# Nanobody mutations at the Cas2 interface

The target was the bacterial CRISPR-associated endoribonuclease Cas2.

Target sequence: MWVLAMFDLPTDTKVGRRNYTRFRKALLKDGFAMMQYSVYIRHCASRENAATHIARIERAIPPDGEIRVITITDKQFERMRIFWGKKRRKPESPPAQLELF

Starting nanobody (VHH), numbered sequentially along the chain: QVQLQESGGGLVQSGGSLRLSCAASRNILDIYMMGWYRQAPGNQRELVASIFNNGSISYVDSVKGRFTISRDIAENTVYLQMNSLNPEDTAVYYCKGLVIEDNYLRSYWGKGTQVTVSS

Backbone model:
């Protein structure tokens, strides 16, 4: 199964930007990878393993942030549809790497 | 970046067996997931089996009990042992690697190997 984390953290202050960077690094250290801007995903071997990683997210979120977390099955992940807009450019996104997955 | 090379495809009779190999150009423990996919003519490419760097394995229901994914870390190779083959297993089989590069998931594909199961 996959854990999908979607977060919205304030970045309009120095403290906010620091909290954003620390939280992203914590996700990456915990084995999450960026799927797209502010959307991170991790594969977990079981429901129990997924619960462990979700609990770590809960402990790591900054006090002024919001995060939404859902689990999806391997089948749901593989059925993901990817669409590209004609002006596909994102400030933080690298070129369309996710289309390769 | 990773290069993937499949081998082991061919023509086999119904009920027969094949073993597919996927050689990776780098240490497979550094590849987040390696998987086997297949595409029959007129169909979309579908997952068959996957193995994650943490050892987690997944199969599509239609191959459970017939197919086995495994790896040889020393040879940087992932295998698909296919038993009890039937004509519905006829497809091009692709190896996929999911790699984390610059903190993003990125997919790499092999060129594919044809599997043909005769009735």
């Amino acid at each position: 199964m996959w854990v999908l984390a979607m977060f919205d953290l304030p970045t309009d202050t120095k403290v906010g930007r620091r909290n954003y960077t620390r939280f992203r690094k914590a996700l990456l250290k915990d084995g999450f990878a960026m799927m797209q801007y502010s959307v991170y995903i991790r594969h977990c071997a079981s429901r129990e393993n997924a619960a462990t990683h979700i609990a770590r997210i809960e402990r790591a979120i900054p006090p002024d942030g919001e995060i939404r977390v859902i689990t999806i099955t391997d089948k749901q992940f593989e059925r993901m549809r990817i669409f590209w807009g004609k002006k596909r450019r994102k400030p933080e996104s690298p070129p369309a790497q996710l289309e390769l997955f | 970046q990773v290069q993937l090379q499949e081998s082991g495809g061919g023509l086999v009779q119904s009920g027969g067996s094949l073993r597919l190999s996927c050689a990776a150009s780098r240490n497979i423990l550094d590849i987040y997931m390696m998987g086997w996919y297949r595409q029959a003519p007129g169909n979309q490419r579908e997952l068959v089996a996957s193995i994650f760097n943490n050892g987690s394995i997944s199969y599509v229901d239609s191959v459970k009990g017939r197919f086995t994914i495994s790896r040889d870390i020393a040879e940087n190779t992932v295998y698909l042992q296919m038993n009890s083959l039937n004509p519905e297993d006829t497809a091009v089989y692709y190896c996929k690697g999911l790699v984390i590069e610059d903190n993003y998931l990125r997919s790499y594909w092999g060129k594919g190997t044809q599997v043909t199961v005769s009735s």

Every structure and outcome here reflects how a prediction model saw the interface, and none was measured in a lab.

## CDR1 and CDR2

The first design carried Y32L in CDR1 and was predicted to diminish binding. The mutation replaced an aromatic ring and its hydroxyl with a smaller aliphatic side chain. Neither this design nor its parent, the starting nanobody, could be placed reliably on Cas2, so no contacts explained the difference. The mutation was dropped.

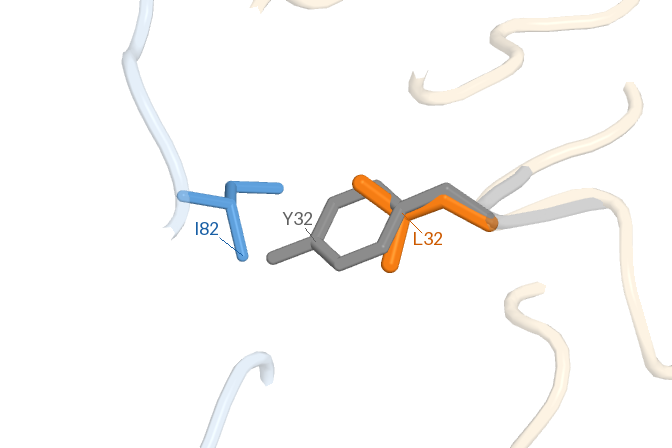
Y32L near Cas2 Ile82, with the parent laid onto the new pose, the old side chain in gray, the new one in orange and the target in blue. The close-ups each come from a single predicted structure, whose polar contacts are dashed; only those that persist from model to model count as bonds in the text.

Y32R, which put a long, positively charged side chain at the same position, was also disfavored by the calculation. The binding mode remained uncertain and offered no explanation, and the starting sequence stayed as the parent.

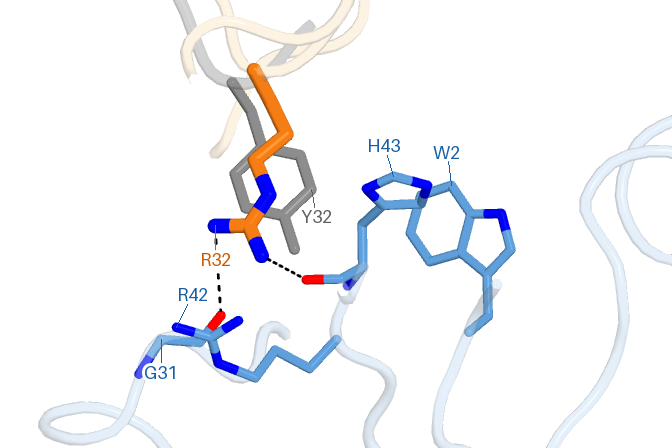
Y32R with Cas2 Trp2, Gly31, Arg42 and His43.

The next design paired F52Y in CDR2 with R106E in CDR3, and it was predicted to diminish binding. One mutation added a hydroxyl to a ring and the other reversed a charge. Without a dependable pose, the loss could not be traced to either, and the pair was set aside.

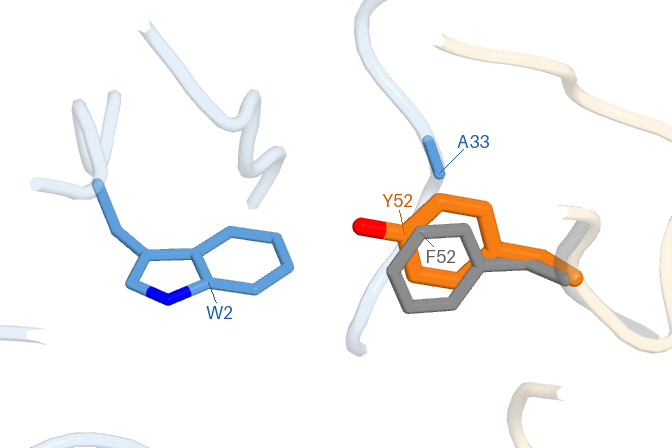
F52Y near Cas2 Trp2 and Ala33, with the parent laid onto the new pose.

Combining Y32Q with F52Y was predicted to boost binding greatly. The nanobody now took up a well-defined position, with its Gln32 resting against Cas2 Trp2. Its Tyr52 lay against target Trp2, His43, Asp74 and Glu78, and formed hydrogen bonds with Trp2 and Glu78.

Tyrosine plausibly suited this mixed patch because it offered a ring to the aromatic residues and a hydroxyl to the carboxylate. However, F52Y had also been part of the preceding, disfavored design, and Y32Q was not tried alone, so the gain belonged to the pair. This design became the parent.

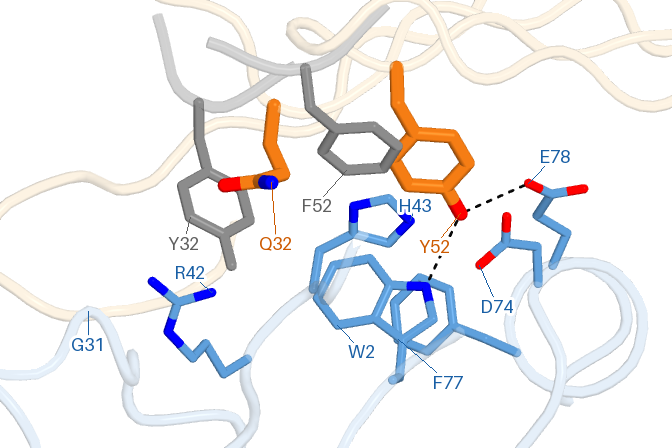
F52Y and Y32Q among Cas2 Trp2, Gly31, Arg42, His43, Asp74, Phe77 and Glu78.

Y52F and Y59F, both in CDR2, were together strongly disfavored by the calculation. In the parent, nanobody Tyr52 had hydrogen-bonded to target Trp2 and Glu78, and the backbone of nanobody Tyr59 to target Lys75. With both hydroxyls removed, the complex was no longer well defined. Phenylalanine can still make a backbone bond, which made position 52 the likelier cause, although the design did not separate the two. Both tyrosines stayed.

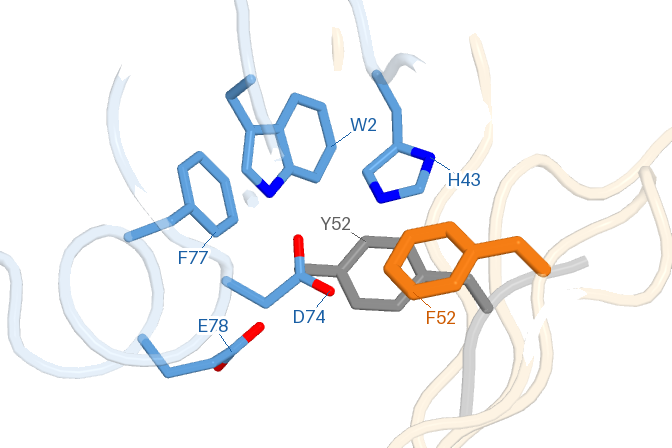
Y52F with Cas2 Trp2, His43, Asp74, Phe77 and Glu78.

## CDR2 and CDR3

A design with S56T in CDR2 and R106P in CDR3 was predicted to diminish binding sharply. Nanobody Ser56 had only grazed target His43, and Arg106 had just reached target Glu92 and Ser93, yet the variant had no reliable placement. Such faint contacts did not explain so large a loss. Proline restricts the backbone and removes an amide hydrogen, so it may have distorted CDR3, though an effect of the branched threonine could not be excluded. Neither mutation was kept.

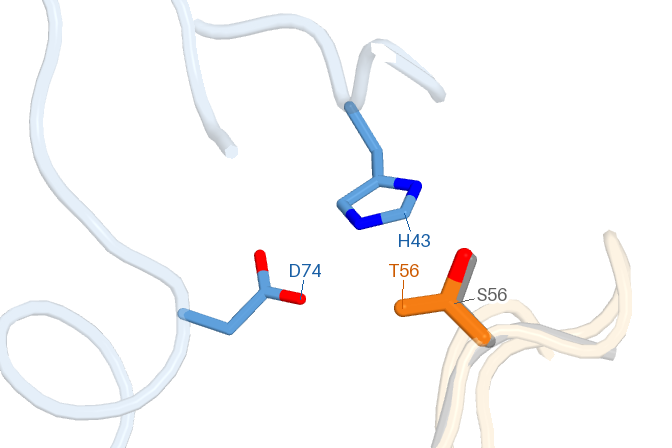
S56T near Cas2 His43 and Asp74, with the variant laid onto the parent's pose.

The calculation strongly disfavored Y104N, a single mutation in CDR3. The ring of nanobody Tyr104 had rested against Cas2 Met34, and with asparagine there the prediction no longer settled on a binding mode. A short polar amide was probably a poor partner for the nonpolar methionine side chain. The parent was retained.

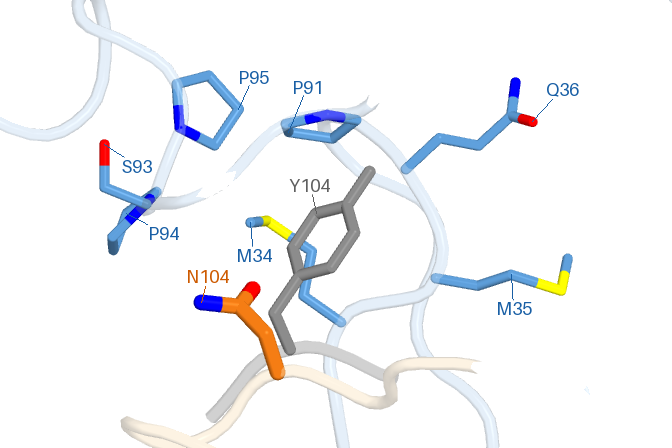
Y104N laid onto the parent's pose, near Cas2 Met34, Met35, Gln36, Pro91, Ser93, Pro94 and Pro95.

S56H together with Y104M left predicted binding essentially unchanged. Where nanobody Ser56 had brushed target His43, His56 lay against target Asp74 and hydrogen-bonded to it. Nanobody Met104 kept the contact that tyrosine had made with target Met34. This suggested that position 104 needed nonpolar bulk more than a ring as such, although a gain at one site could have hidden a loss at the other. The design was not carried forward.

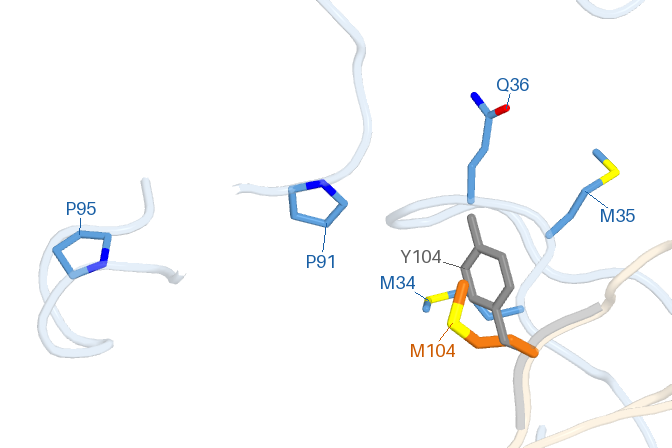
Y104M with Cas2 Met34, Met35, Gln36, Pro91 and Pro95.

S58R in CDR2, combined with L98V in CDR3, was favored by the calculation. Nanobody Ser58 had scarcely reached target Lys75 and Glu78, whereas the longer Arg58 lay along Lys75 and formed a salt bridge with Glu78. Nanobody Leu98 had touched target Trp2 and Phe77, and the smaller Val98 kept only Phe77.

Elsewhere, nanobody Met33 gained contact with target Glu78, and nanobody Leu105 with target Ile41. The hydrogen bond from Tyr52 to target Trp2 disappeared, and target Lys75 lost both its hydrogen bond to the nanobody's Tyr59 backbone and its salt bridge with nanobody Asp61. The new charge pair and packing apparently outweighed these losses, though neither mutation could be credited alone. Both passed into the new parent.

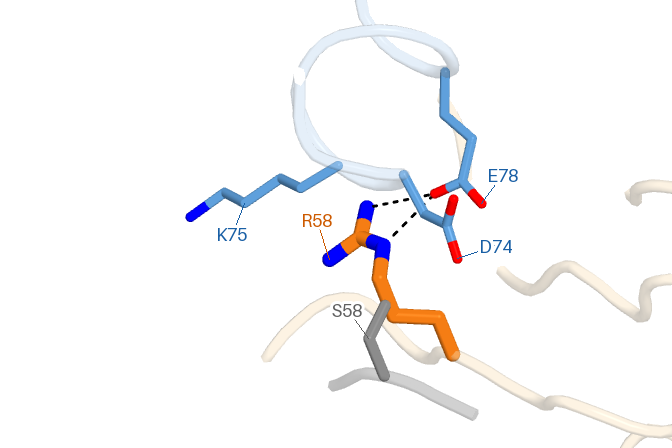
S58R beside Cas2 Asp74, Lys75 and Glu78.

On this parent, R106E alone was predicted to boost binding. Nanobody Arg106 had by now no consistent partner on the target, and Glu106 only skimmed Cas2 Phe101. The pose shifted, however: framework Tyr37 of the nanobody met target Leu100, and Lys96 in CDR3 hydrogen-bonded to the backbone of target Phe101.

The benefit therefore seemed indirect, arising from a better fit against the C-terminus of Cas2. The same mutation had been part of a disfavored pair on the starting sequence, so its value may have depended on the surrounding interface. It was added to the parent.

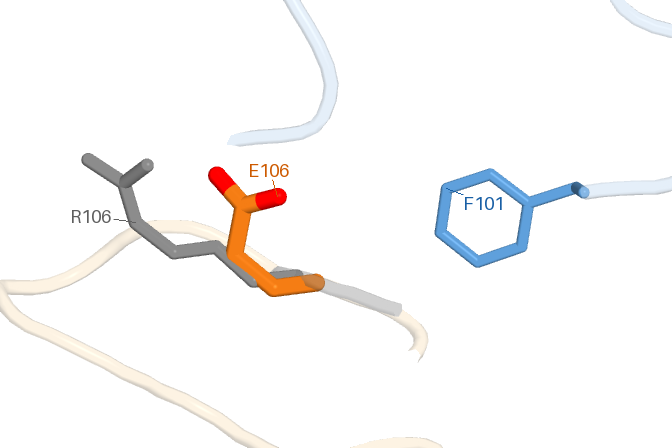
R106E next to Cas2 Phe101.

## Around Cas2 Met34, Trp2 and Glu78

Y104S in CDR3 was predicted to diminish binding greatly. The parent's Tyr104 still leaned on target Met34, while the serine variant could not be positioned with any certainty. As with asparagine, a small polar side chain probably failed to supply the nonpolar surface that tyrosine and methionine both offered. Tyr104 was kept.

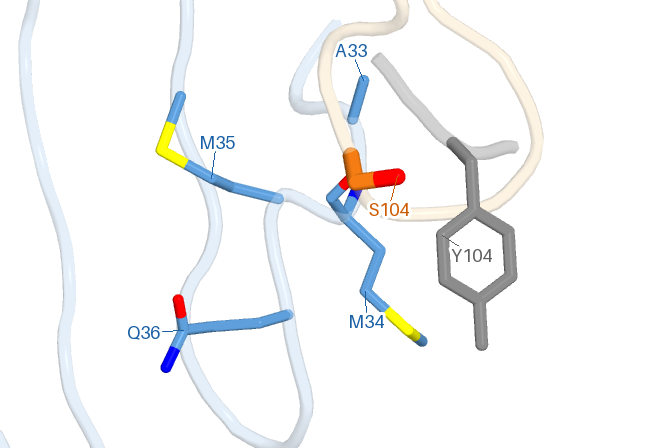
Y104S near Cas2 Ala33, Met34, Met35 and Gln36, with the variant laid onto the parent's pose.

Y52F with R58S returned two CDR2 positions to their starting residues and was heavily disfavored by the calculation. In the parent, both side chains had engaged target Glu78, Tyr52 through a hydrogen bond and Arg58 through a salt bridge. Between them they had also covered target Trp2, His43, Asp74 and Lys75. The variant lacked a trustworthy pose, plausibly because the glutamate had lost both partners at once. The parent stood.

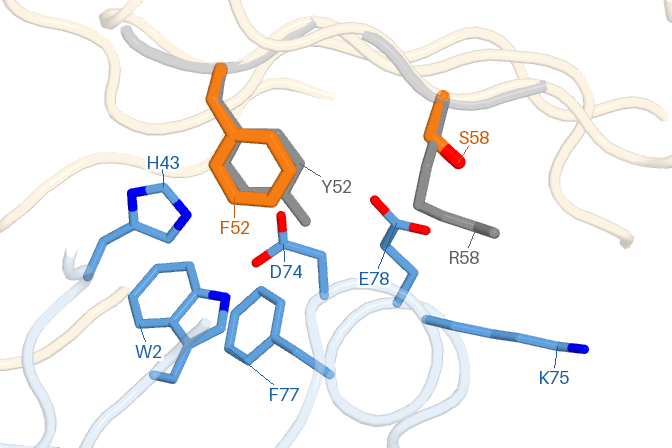
Y52F and R58S laid onto the parent's pose, with Cas2 Trp2, His43, Asp74, Lys75, Phe77 and Glu78.

The CDR3 mutation L105R was predicted to diminish binding severely. Nanobody Leu105 had nestled among target Trp2, Ala33, Ile41, Phe77 and Phe101, while its backbone hydrogen-bonded to that of target Met34. With arginine, no clear complex emerged. This hydrophobic pocket probably could not accommodate a longer side chain whose charge is costly to bury, and the mutation was discarded.

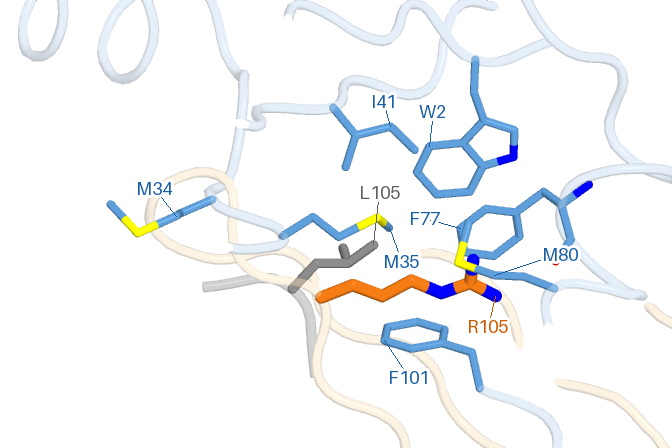
L105R laid onto the parent's pose, among Cas2 Trp2, Met34, Met35, Ile41, Phe77, Met80 and Phe101.

I100L, also in CDR3, was strongly disfavored by the calculation. Nanobody Ile100 had sat against target Ala33. The variant adopted a different pose, in which its Leu100 touched Cas2 Arg24, Met34 and Tyr37 and made a backbone hydrogen bond to that tyrosine. These local contacts did not account for the loss. Moving the side chain's branch point may have upset the fit of the loop, and with it the wider interface. The parent kept isoleucine.

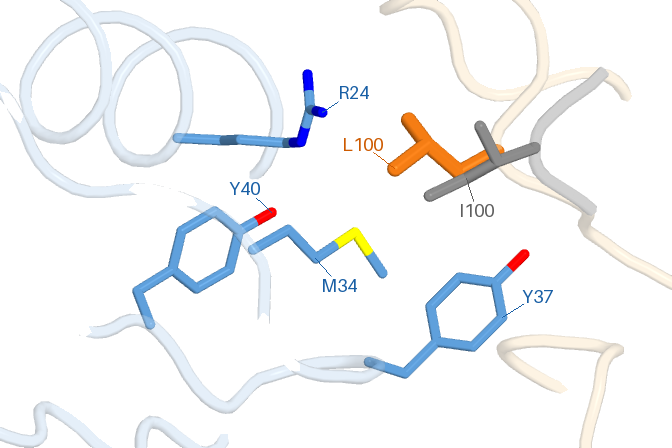
I100L with Cas2 Arg24, Met34, Tyr37 and Tyr40, with the parent laid onto the new pose.

Y52K and N54R placed two positive charges in CDR2 and were predicted to diminish binding by a wide margin. Nanobody Tyr52 had lain against target Trp2, His43 and Asp74 and bonded to Glu78, whereas Asn54 had made only glancing contact with target His43 and Ala45. The variant's placement was unresolved. Despite the acidic residues nearby, lysine probably could not replace the flat ring, although the arginine may also have contributed. Neither mutation was adopted.

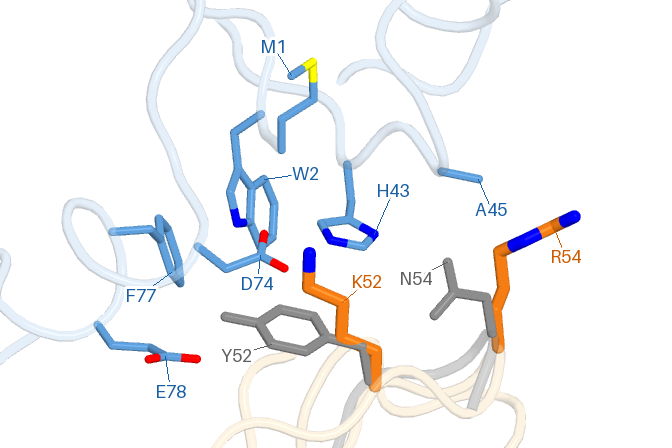
Y52K and N54R laid onto the parent's pose, near Cas2 Met1, Trp2, His43, Ala45, Asp74, Phe77 and Glu78.

The calculation disfavored R58S in CDR2 paired with N103G in CDR3. Serine gave up the arginine's contact with target Lys75 and its salt bridge with Glu78, which it now touched only lightly. Glycine preserved the backbone hydrogen bond to target Met34 but lost the asparagine's contact with target Leu28.

Some earlier interactions returned: nanobody Gln32 met target Trp2, Tyr52 hydrogen-bonded to the same tryptophan, and the Tyr59 backbone bonded to target Lys75. They apparently did not make up for the two trimmed side chains, whose separate costs remained unknown. The parent was unchanged.

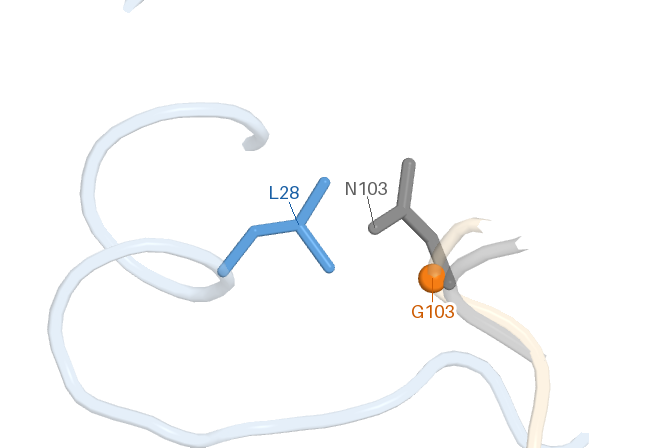
N103G beside Cas2 Leu28.

## The whole interface

The best design overall carried Y32Q, F52Y, S58R, L98V and R106E. The calculation favored it strongly over the starting nanobody and predicted its interface with confidence.

Its sequence: QVQLQESGGGLVQSGGSLRLSCAASRNILDIQMMGWYRQAPGNQRELVASIYNNGSIRYVDSVKGRFTISRDIAENTVYLQMNSLNPEDTAVYYCKGVVIEDNYLESYWGKGTQVTVSS

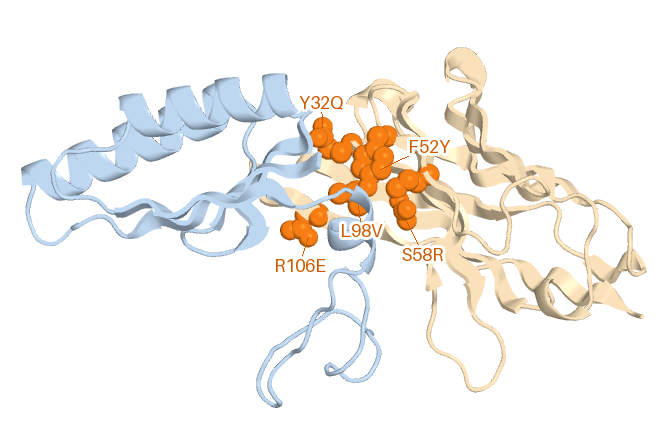
The whole final complex, with Cas2 in pale blue, the nanobody in pale orange and the side chains that differ from the start as orange spheres.

The predictions favored a binder that surrounded Cas2 Glu78 with polar partners. Nanobody Ser50 and Tyr52 hydrogen-bonded to it, Arg58 supplied a salt bridge and framework Tyr37 bonded to its backbone, while Met33 and Leu47 packed alongside. The preferred combination was a hydroxyl-bearing ring at position 52 and a long, positive side chain at 58. Gln32 arrived with the large early gain but was not among the final contacts, so its role remained unclear.

In CDR3, the predictions favored well-fitted nonpolar side chains: Leu105 in the pocket lined by target Trp2, Ile41 and Phe77, Ile100 against target Ala33, and a bulky residue at 104 against target Met34. The backbones of nanobody Asn103 and Leu105 paired with that of the same methionine. At the target's C-terminus, Phe101 was held by nanobody Lys96, Val98, Leu105 and Ser107, and Leu100 by framework Tyr37 and Trp109. In this setting glutamate was preferred to arginine at nanobody position 106.

The changes to avoid, according to the predictions, were a buried positive charge at 105, small polar residues at 104 and even the modest swap to leucine at 100. Designs that replaced Tyr52 or Arg58, or put proline at 106, were also disfavored, though each carried a second mutation.